The target is a DUF1033 family protein from Macrococcus armenti.

Target sequence: MFEVVTIRTEYEGWWLFDDLWESVTDYQCFSSIQSAELYYMKRLEKLRERYKNEQIGKYNIHAFYNNCELEYCEDCGEDVQIFHSLIVFKDKKAYNMPF

Starting nanobody, numbered sequentially along the chain: QVQLQESGGGLVQPGGSLRLSCAASGSISGIAAMGWYRQPPGKQREWVATILRRGTTFYADSVKGRFAISRDNAKNTVYLQMNDLKPEDTAVYYCNALKGAEESWGQGTQVTVSS

Co-folded model of the target and the binder:
């Protein structure tokens, strides 16, 4: 079972902290890798249209952001960057997409 | 660059307690998480605990209920309170920080639990 997930977090999504499921903004699941890849490519296109900045990190996970999308962190006393990260899971484990 | 300095390691009897400290300096803005790992003698480094920017904590099963990770943002310091220590907790303990795509590591502090 493949899950194509977008999360909205105050960090790049490739760190895969256990509470990430509380931050999901887009979700689709598929029984085949081929269907998951088609949706994933479509999501990459949409995220690249919406966000000006893109970084790739662990597990080939893509994190997207705009410099002006910030949230204040009371505990830190500063604004923190918001990231939108596209993650693929296979059976609840990060799956390394080839692009 | 983030620089990390651990302290507080030592020799302790089984059932005892220690508190480790990890002070962060340098380019500390944007650190998403800090944590502790340990490397027992002759074994691979293993994860112990993590604390996120806003205070959420996660623990390895082997230390849950005995260890507590916390932070003091004013001092840019993360702590590991280790209680009910066991001989299997003997290891070099490393602090790390996660920023961007990079992991920064301290030099480690030795914890030895023996009678």
């Amino acid at each position: 079972m493949f899950e194509v997930v977008t999360i909205r977090t105050e960090y790049e999504g490739w760190w895969l902290f256990d509470d990430l499921w509380e931050s999901v903004t887009d979700y689709q699941c598929f029984s085949s890798i081929q269907s998951a890849e088609l949706y994933y490519m479509k999501r990459l296109e949409k995220l690249r249209e919406r966000y000006k900045n893109e970084q790739i990190g662990k597990y080939n996970i893509h994190a997207f952001y705009n410099n002006c999308e910030l949230e204040y962190c009371e505990d830190c006393g500063e604004d923190v960057q918001i990231f939108h990260s596209l993650i693929v899971f296979k059976d609840k484990k990060a799956y390394n997409m080839p692009f | 660059q983030v620089q990390l300095q651990e302290s507080g390691g030592g020799l302790v009897q089984p059932g005892g307690s220690l508190r480790l400290s990890c002070a962060a300096s340098g380019s500390i803005s944007g650190i998403a998480a800090m944590g502790w790992y340990r490397q027992p003698p002759g074994k691979q480094r293993e994860w112990v605990a993590t604390i996120l920017r806003r205070g959420t904590t996660f623990y390895a099963d082997s230390v849950k209920g005995r260890f507590a990770i916390s932070r003091d943002n004013a001092k840019n310091t993360v702590y590991l309170q280790m209680n009910d220590l066991k001989p299997e907790d003997t290891a070099v303990y490393y602090c790390n920080a996660l920023k961007g795509a990079e992991e920064s590591w301290g030099q480690g502090t030795q914890v030895t639990v023996s009678s």

All structures and binding outcomes described here are computed predictions, not laboratory measurements.

The first variant is R53L+T56Y+G100K. In the binder's CDR2, Arg53 hydrogen-bonds to the backbone of target Glu10 and lies against Cys73, Cys76 and Val80, while Thr56 grazes target Asp19. In CDR3, the Gly100 backbone hydrogen-bonds to target Trp14 and Trp15. The calculation strongly disfavors the combination and finds no reliable pose. Either loop could be responsible, and the starting design remains the baseline.

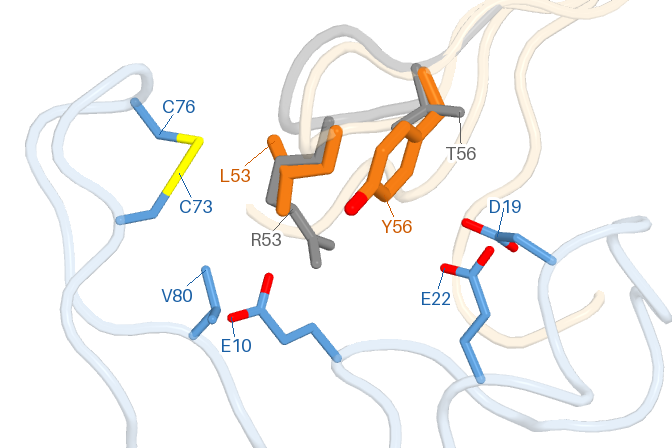
R53L and T56Y are overlaid on the baseline pose near target Glu10, Asp19, Cys73 and Cys76, with old side chains gray, new ones orange and target residues blue. Here and below, any dashes link polar atoms that lie close in one sampled model; a bond that most other predictions lack is treated as absent in the text.

E102V replaces a CDR3 glutamate that only brushes target Trp15. The change is computed to be neutral and is not kept. Valine is equally peripheral, which suggests that the charge here matters little.

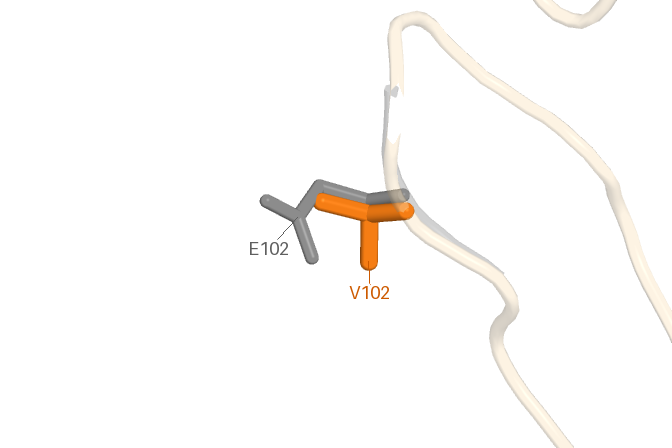
E102V is shown with no target residue near enough to draw.

S29K alters a CDR1 serine that hydrogen-bonds to target Glu78. The calculation is indifferent, and serine stays. Lysine makes only glancing contact with Glu78, so the original bond appears dispensable.

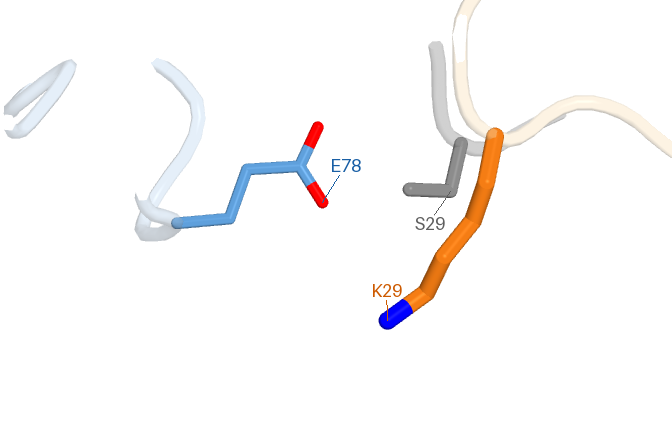
S29K is shown beside target Glu78.

A32F+R53G+R54G enlarges binder Ala32, which skims target Tyr11, and removes both CDR2 arginine side chains. Of these, Arg54 rests against target Glu10 and Cys73, forms a salt bridge with Glu10 and hydrogen-bonds to the Tyr72 backbone. This variant is strongly disfavored, with no dependable pose. Lost arginine contacts and a looser loop are plausible causes, as is crowding by phenylalanine.

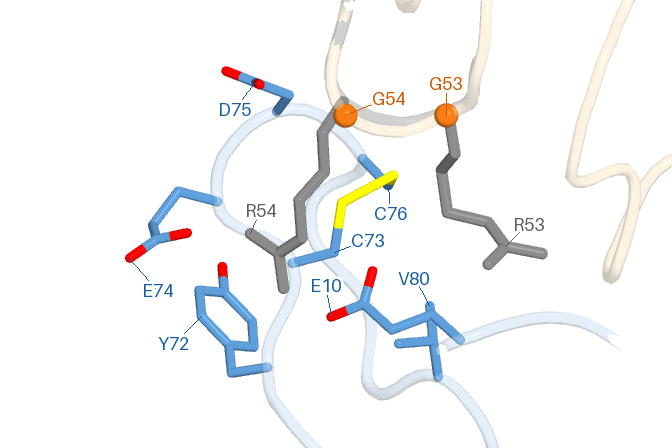
R53G and R54G are overlaid on the baseline pose near target Glu10, Tyr72, Cys73, Cys76 and Val80.

A32T changes only the alanine at the edge of target Tyr11. It is computed to be unfavorable. Threonine packs against Tyr11, and binder Thr50 gains contact with target Phe17, but binder Arg53 loses its hold on target Cys73 and the Glu10 backbone. The branched side chain may gain local packing at the expense of more valuable CDR2 contacts.

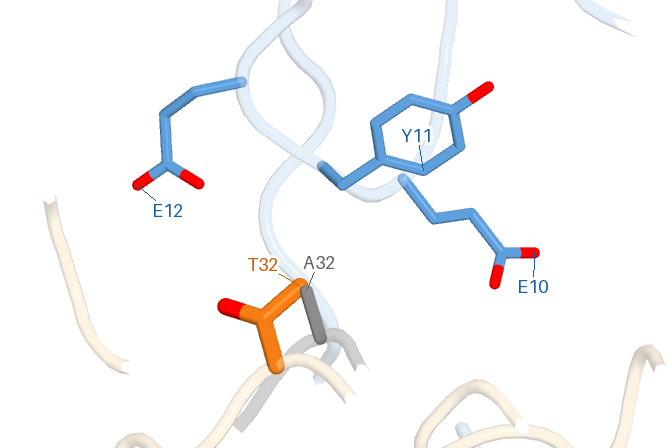
A32T is shown with target Glu10, Tyr11 and Glu12.

R54F puts an aromatic ring in place of the arginine that engages target Glu10, Tyr72 and Cys73. The calculation disfavors it. The binder adopts a different pose, with its Phe54 against target Glu22. Phenylalanine can supply neither the salt bridge nor the side-chain hydrogen bond, which probably help to orient the binder.

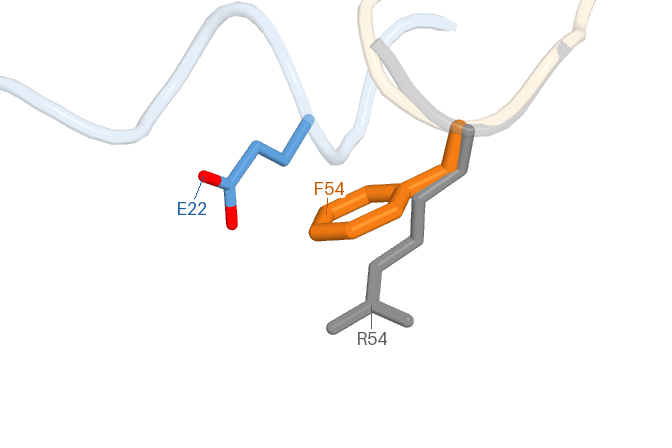
R54F is shown near target Glu22, with the earlier binder overlaid on the new pose.

G30T+L52Y+G100N involves all three binder loops: Gly30 lightly touches target Glu78, Leu52 packs against target Phe17, and Gly100 bonds to the target's tryptophan pair. The result is computed to be highly unfavorable, and no trustworthy pose emerges. Each change adds bulk, so crowding is possible, but its source cannot be assigned.

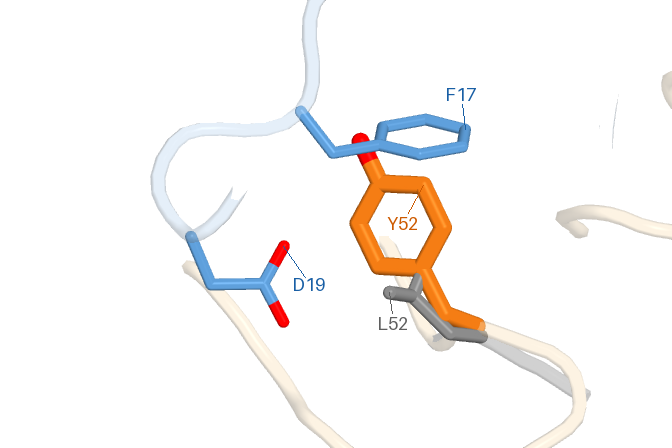
L52Y is overlaid on the baseline pose beside target Phe17 and Asp19.

S29Y+G100E+E102S replaces the serine bonded to target Glu78, the glycine bonded to Trp14 and Trp15, and the glutamate bordering Trp15. The calculation strongly disfavors it and cannot place the binder reliably. Binder positions 29 and 102 have tolerated other substitutions, so suspicion falls on Gly100, where a side chain might obstruct the backbone's close approach, although that change is not isolated.

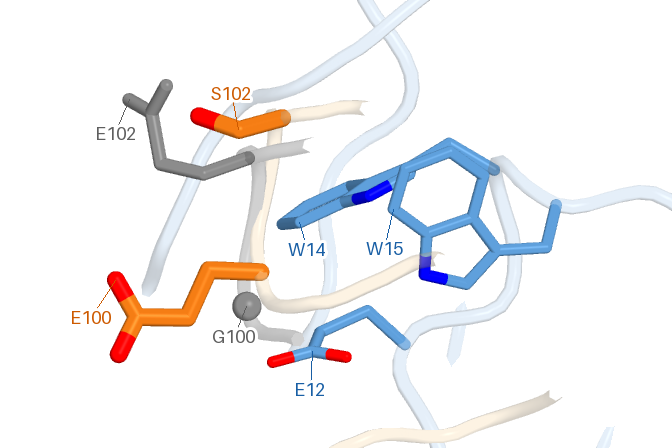
G100E and E102S are shown with target Glu12, Trp14 and Trp15.

R53M+R54L+E103F makes three charged binder residues hydrophobic: the arginines around target Glu10, and Glu103, which lies against target Trp15 and forms a salt bridge with Lys58. It is computed to be very unfavorable. No credible pose remains, suggesting that hydrophobic bulk cannot replace this set of charge pairs and hydrogen bonds.

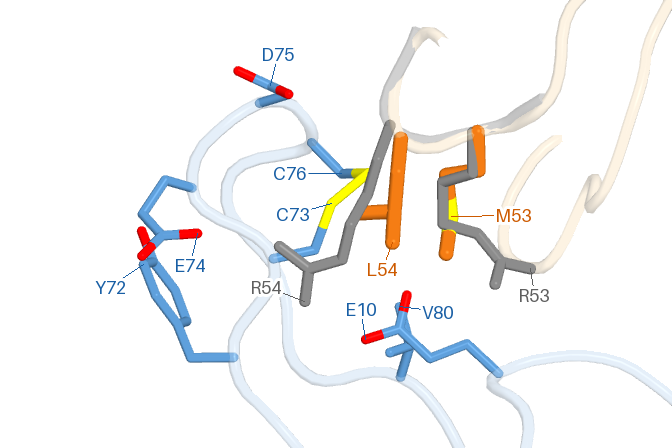
R53M and R54L are overlaid on the baseline pose near target Glu10, Tyr72, Cys73, Cys76 and Val80.

A101K lengthens a CDR3 residue that packs against target Trp14. The calculation favors the change, and this variant becomes the baseline. Lysine preserves the Trp14 contact and adds a hydrogen bond to the backbone of target Ile56. The likely advantage is its dual character, with a hydrocarbon stem that can lie along an indole ring and an amino tip that reaches a polar partner beyond.

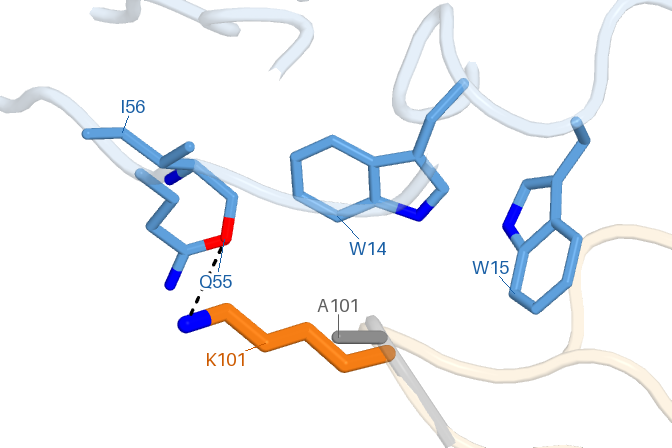
A101K is shown with target Trp14, Trp15, Gln55 and Ile56.

Next comes S29R+R53G+E103D. In the new baseline, binder Ser29 only grazes target Glu78, Arg53 holds the target's Glu10 backbone, Cys76 and Val80, and Glu103 still meets target Trp15 and Lys58. The variant is strongly disfavored. The pose shifts, and although Arg29 gains a salt bridge to target Glu78, Gly53 retains only faint contacts, Asp103 lacks the bridge to target Lys58, and Arg54 leaves target Cys73. The new charge pair apparently cannot offset these losses.

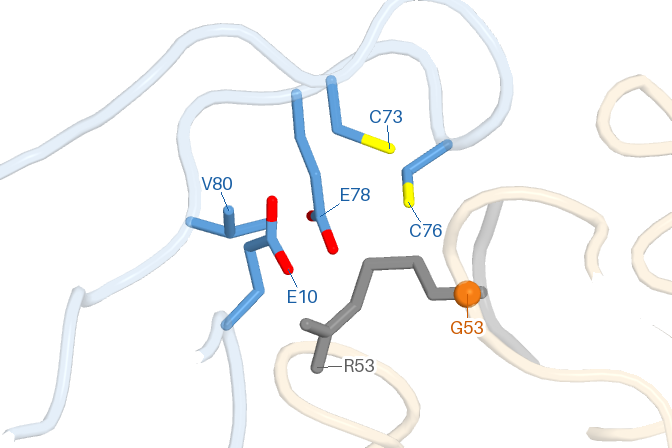
R53G is shown with target Glu10, Cys73, Cys76, Glu78 and Val80.

S29T adds a methyl group to the serine bordering target Glu78. The computed outcome is essentially unchanged, and the baseline stands. Threonine touches Glu78 just as lightly, consistent with a position at the rim of the interface.

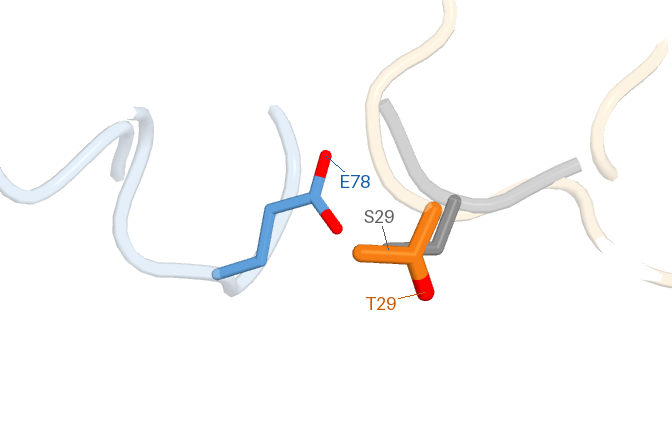
S29T is shown beside target Glu78.

R53M+L98I+G100A changes the arginine spanning target Glu10, Cys76 and Val80, a CDR3 leucine seated against target Trp15 and Phe17, and the glycine bonded to the tryptophans. The calculation disfavors it by a wide margin and yields no reliable pose. Lost hydrogen bonding, altered branching or an added methyl group could each disturb a close fit.

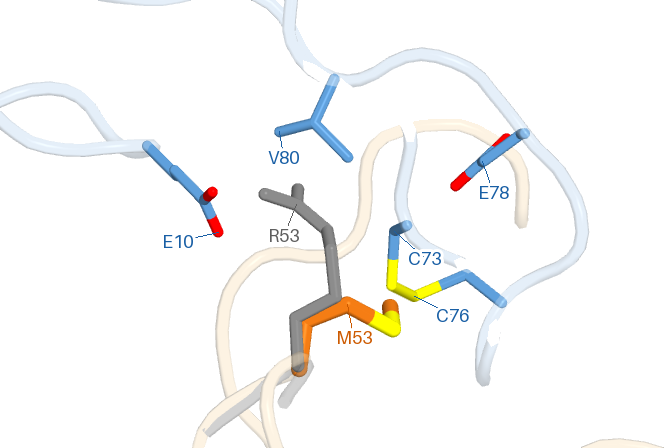
R53M is overlaid on the baseline pose near target Glu10, Cys73, Cys76 and Val80.

S29T+L98G+K99Q removes that same leucine side chain and alters two marginal binder residues, Ser29 near target Glu78 and Lys99 near target Trp15. This is computed to be highly unfavorable. Gly98 and Gln99 merely brush target Trp15, and Thr29 has no steady partner, although binder Arg53 gains a salt bridge to target Glu78. Since S29T alone is neutral, lost leucine packing is a plausible cause, but K99Q may contribute.

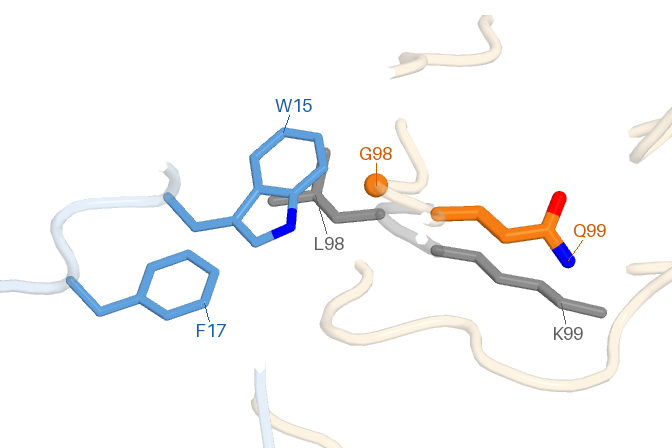
L98G and K99Q are shown with target Trp15 and Phe17.

S29R, now on its own, replaces the serine that skims target Glu78. The calculation neither favors nor disfavors it, and it is not retained. Arginine does form a salt bridge with Glu78, but the attraction may only just repay the cost of desolvating and ordering a flexible side chain.

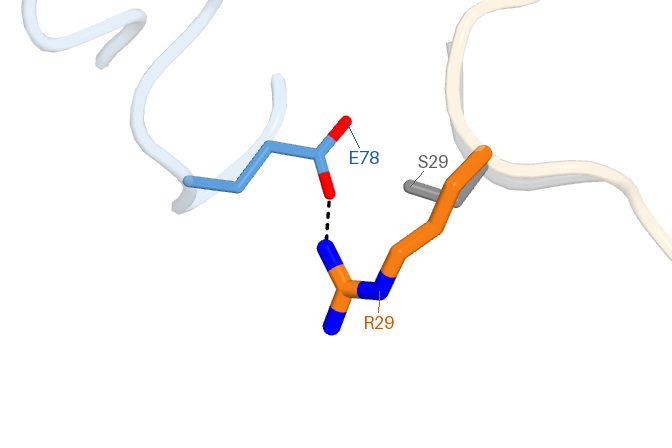
S29R is shown beside target Glu78.

A32G+R53P+K101R alters the alanine near target Tyr11, the arginine bonded to the Glu10 backbone, and the lysine that engages target Trp14 and Ile56. The combination is strongly disfavored, leaving no dependable pose. Proline lacks arginine's reach and may distort CDR2, though the other changes cannot be cleared.

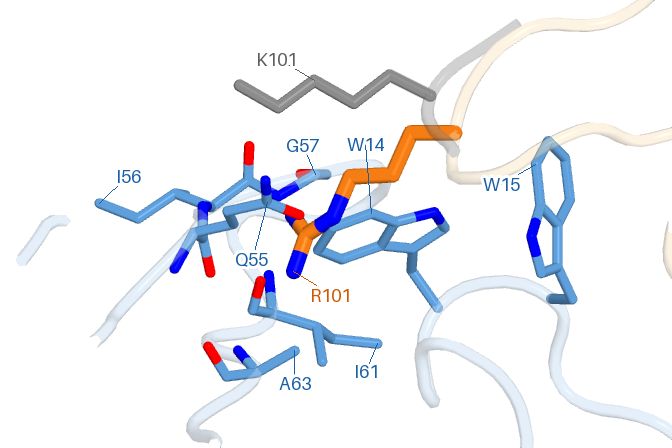
K101R is overlaid on the baseline pose near target Trp14, Trp15, Gln55 and Ile56.

S29T+L52K+E102V replaces the leucine against target Phe17, together with the peripheral residues near target Glu78 and Trp15. The variant is computed to be favorable, and all three changes enter the baseline. Lys52 keeps the contact with target Phe17, packs against and hydrogen-bonds to Tyr11, and forms a salt bridge with Asp19. Binder Ala32 also settles against target Tyr11, while Thr29 and Val102 remain marginal. The earlier neutrality of S29T and E102V suggests that the gain comes from lysine suiting this aromatic and acidic patch, but L52K is not tested alone.

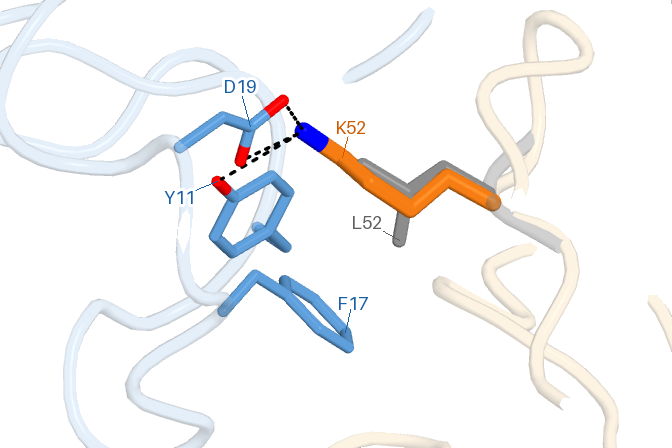
L52K is shown with target Tyr11, Phe17 and Asp19.

G30S gives a side chain to the CDR1 glycine that grazes target Glu78. The calculation disfavors the change. Ser30 finds no steady partner. Binder Thr29 gains contact with target Cys76 and Arg54 a salt bridge to target Glu71, but binder Ala32, Arg53 and Phe58 lose their packing against target Tyr11, Cys73 and Phe17, respectively. Glycine may permit a loop shape that seats the surrounding residues.

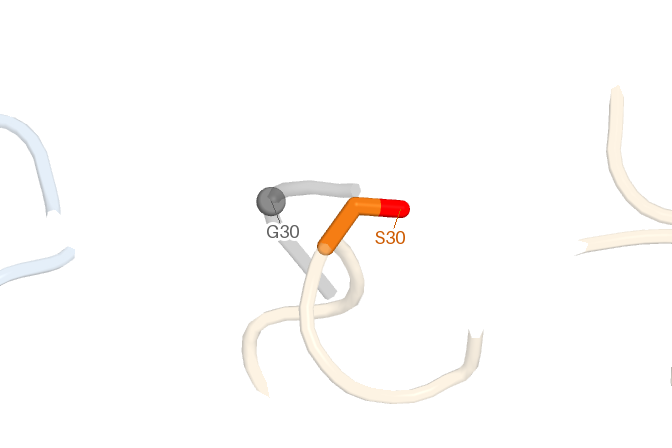
G30S is shown with no target residue near enough to draw.

R54Y substitutes tyrosine for the arginine that contacts target Glu10, Tyr72 and Cys73. It is computed to be very unfavorable. The pose shifts, Tyr54 only skims target Cys73 and Asp75, and binder Ala32 loses its packing against target Tyr11. As with phenylalanine, a ring seems a poor substitute for arginine's charge and reach, even when it carries a hydroxyl.

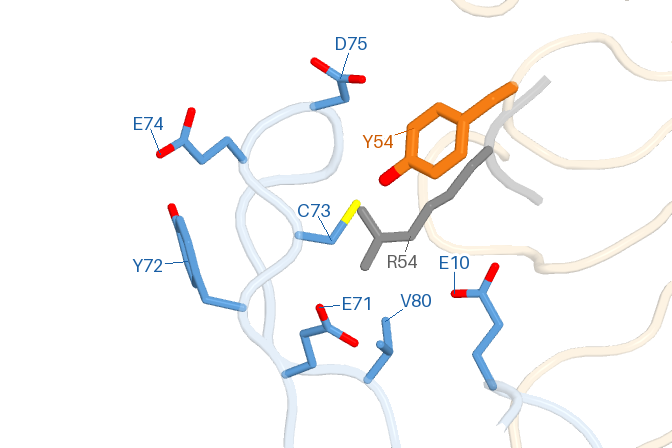
R54Y is shown with target Glu10, Tyr72, Cys73 and Asp75.

The best design overall is S29T+L52K+A101K+E102V. The calculation strongly favors it over the start and models its interface with confidence.

Final sequence: QVQLQESGGGLVQPGGSLRLSCAASGSITGIAAMGWYRQPPGKQREWVATIKRRGTTFYADSVKGRFAISRDNAKNTVYLQMNDLKPEDTAVYYCNALKGKVESWGQGTQVTVSS

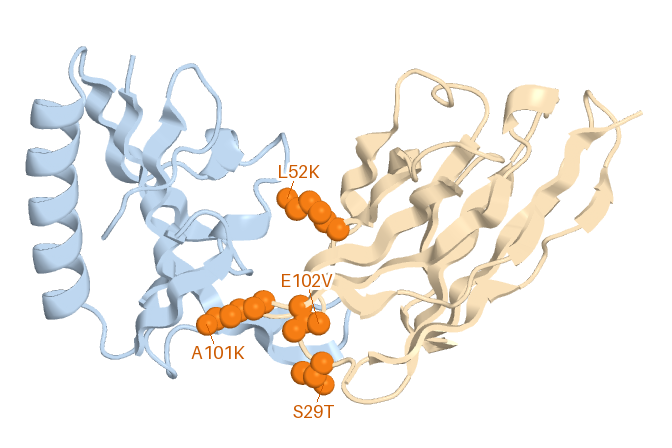
The final complex is shown with the target pale blue, the binder pale orange and the side chains from S29T+L52K+A101K+E102V as orange spheres.

Against this target, the predictions favor long, positively charged side chains in CDR2 that can both pack and make polar bonds. Binder Lys52 serves target Tyr11, Phe17 and Asp19, while binder Arg53 and Arg54 both pair with target Glu10 and together cover Cys73, Cys76 and Val80. Supporting contacts, never varied, come from binder Ala33 and Phe58 against target Phe17, and from framework Asn73, which bonds to the backbone of target Asp75.

Around target Trp14 and Trp15, the favored CDR3 has a hydrophobic Leu98, a Gly100 whose backbone makes the hydrogen bonds, a Lys101 that reaches the backbone of target Ile56, and a Glu103 paired with target Lys58. The evidence for binder positions 52, 53, 98, 100 and 103 comes only from combined changes and is correspondingly less certain.

The predictions argue against aromatic residues at binder position 54, against removing Arg53 or Leu98, and against enlarging Gly30, Ala32 or Gly100. Positions 29 and 102 tolerate the single changes tried, but even a new salt bridge at 29 brings no computed gain. In the favored variants, new polar bonds are added while the existing packing is preserved.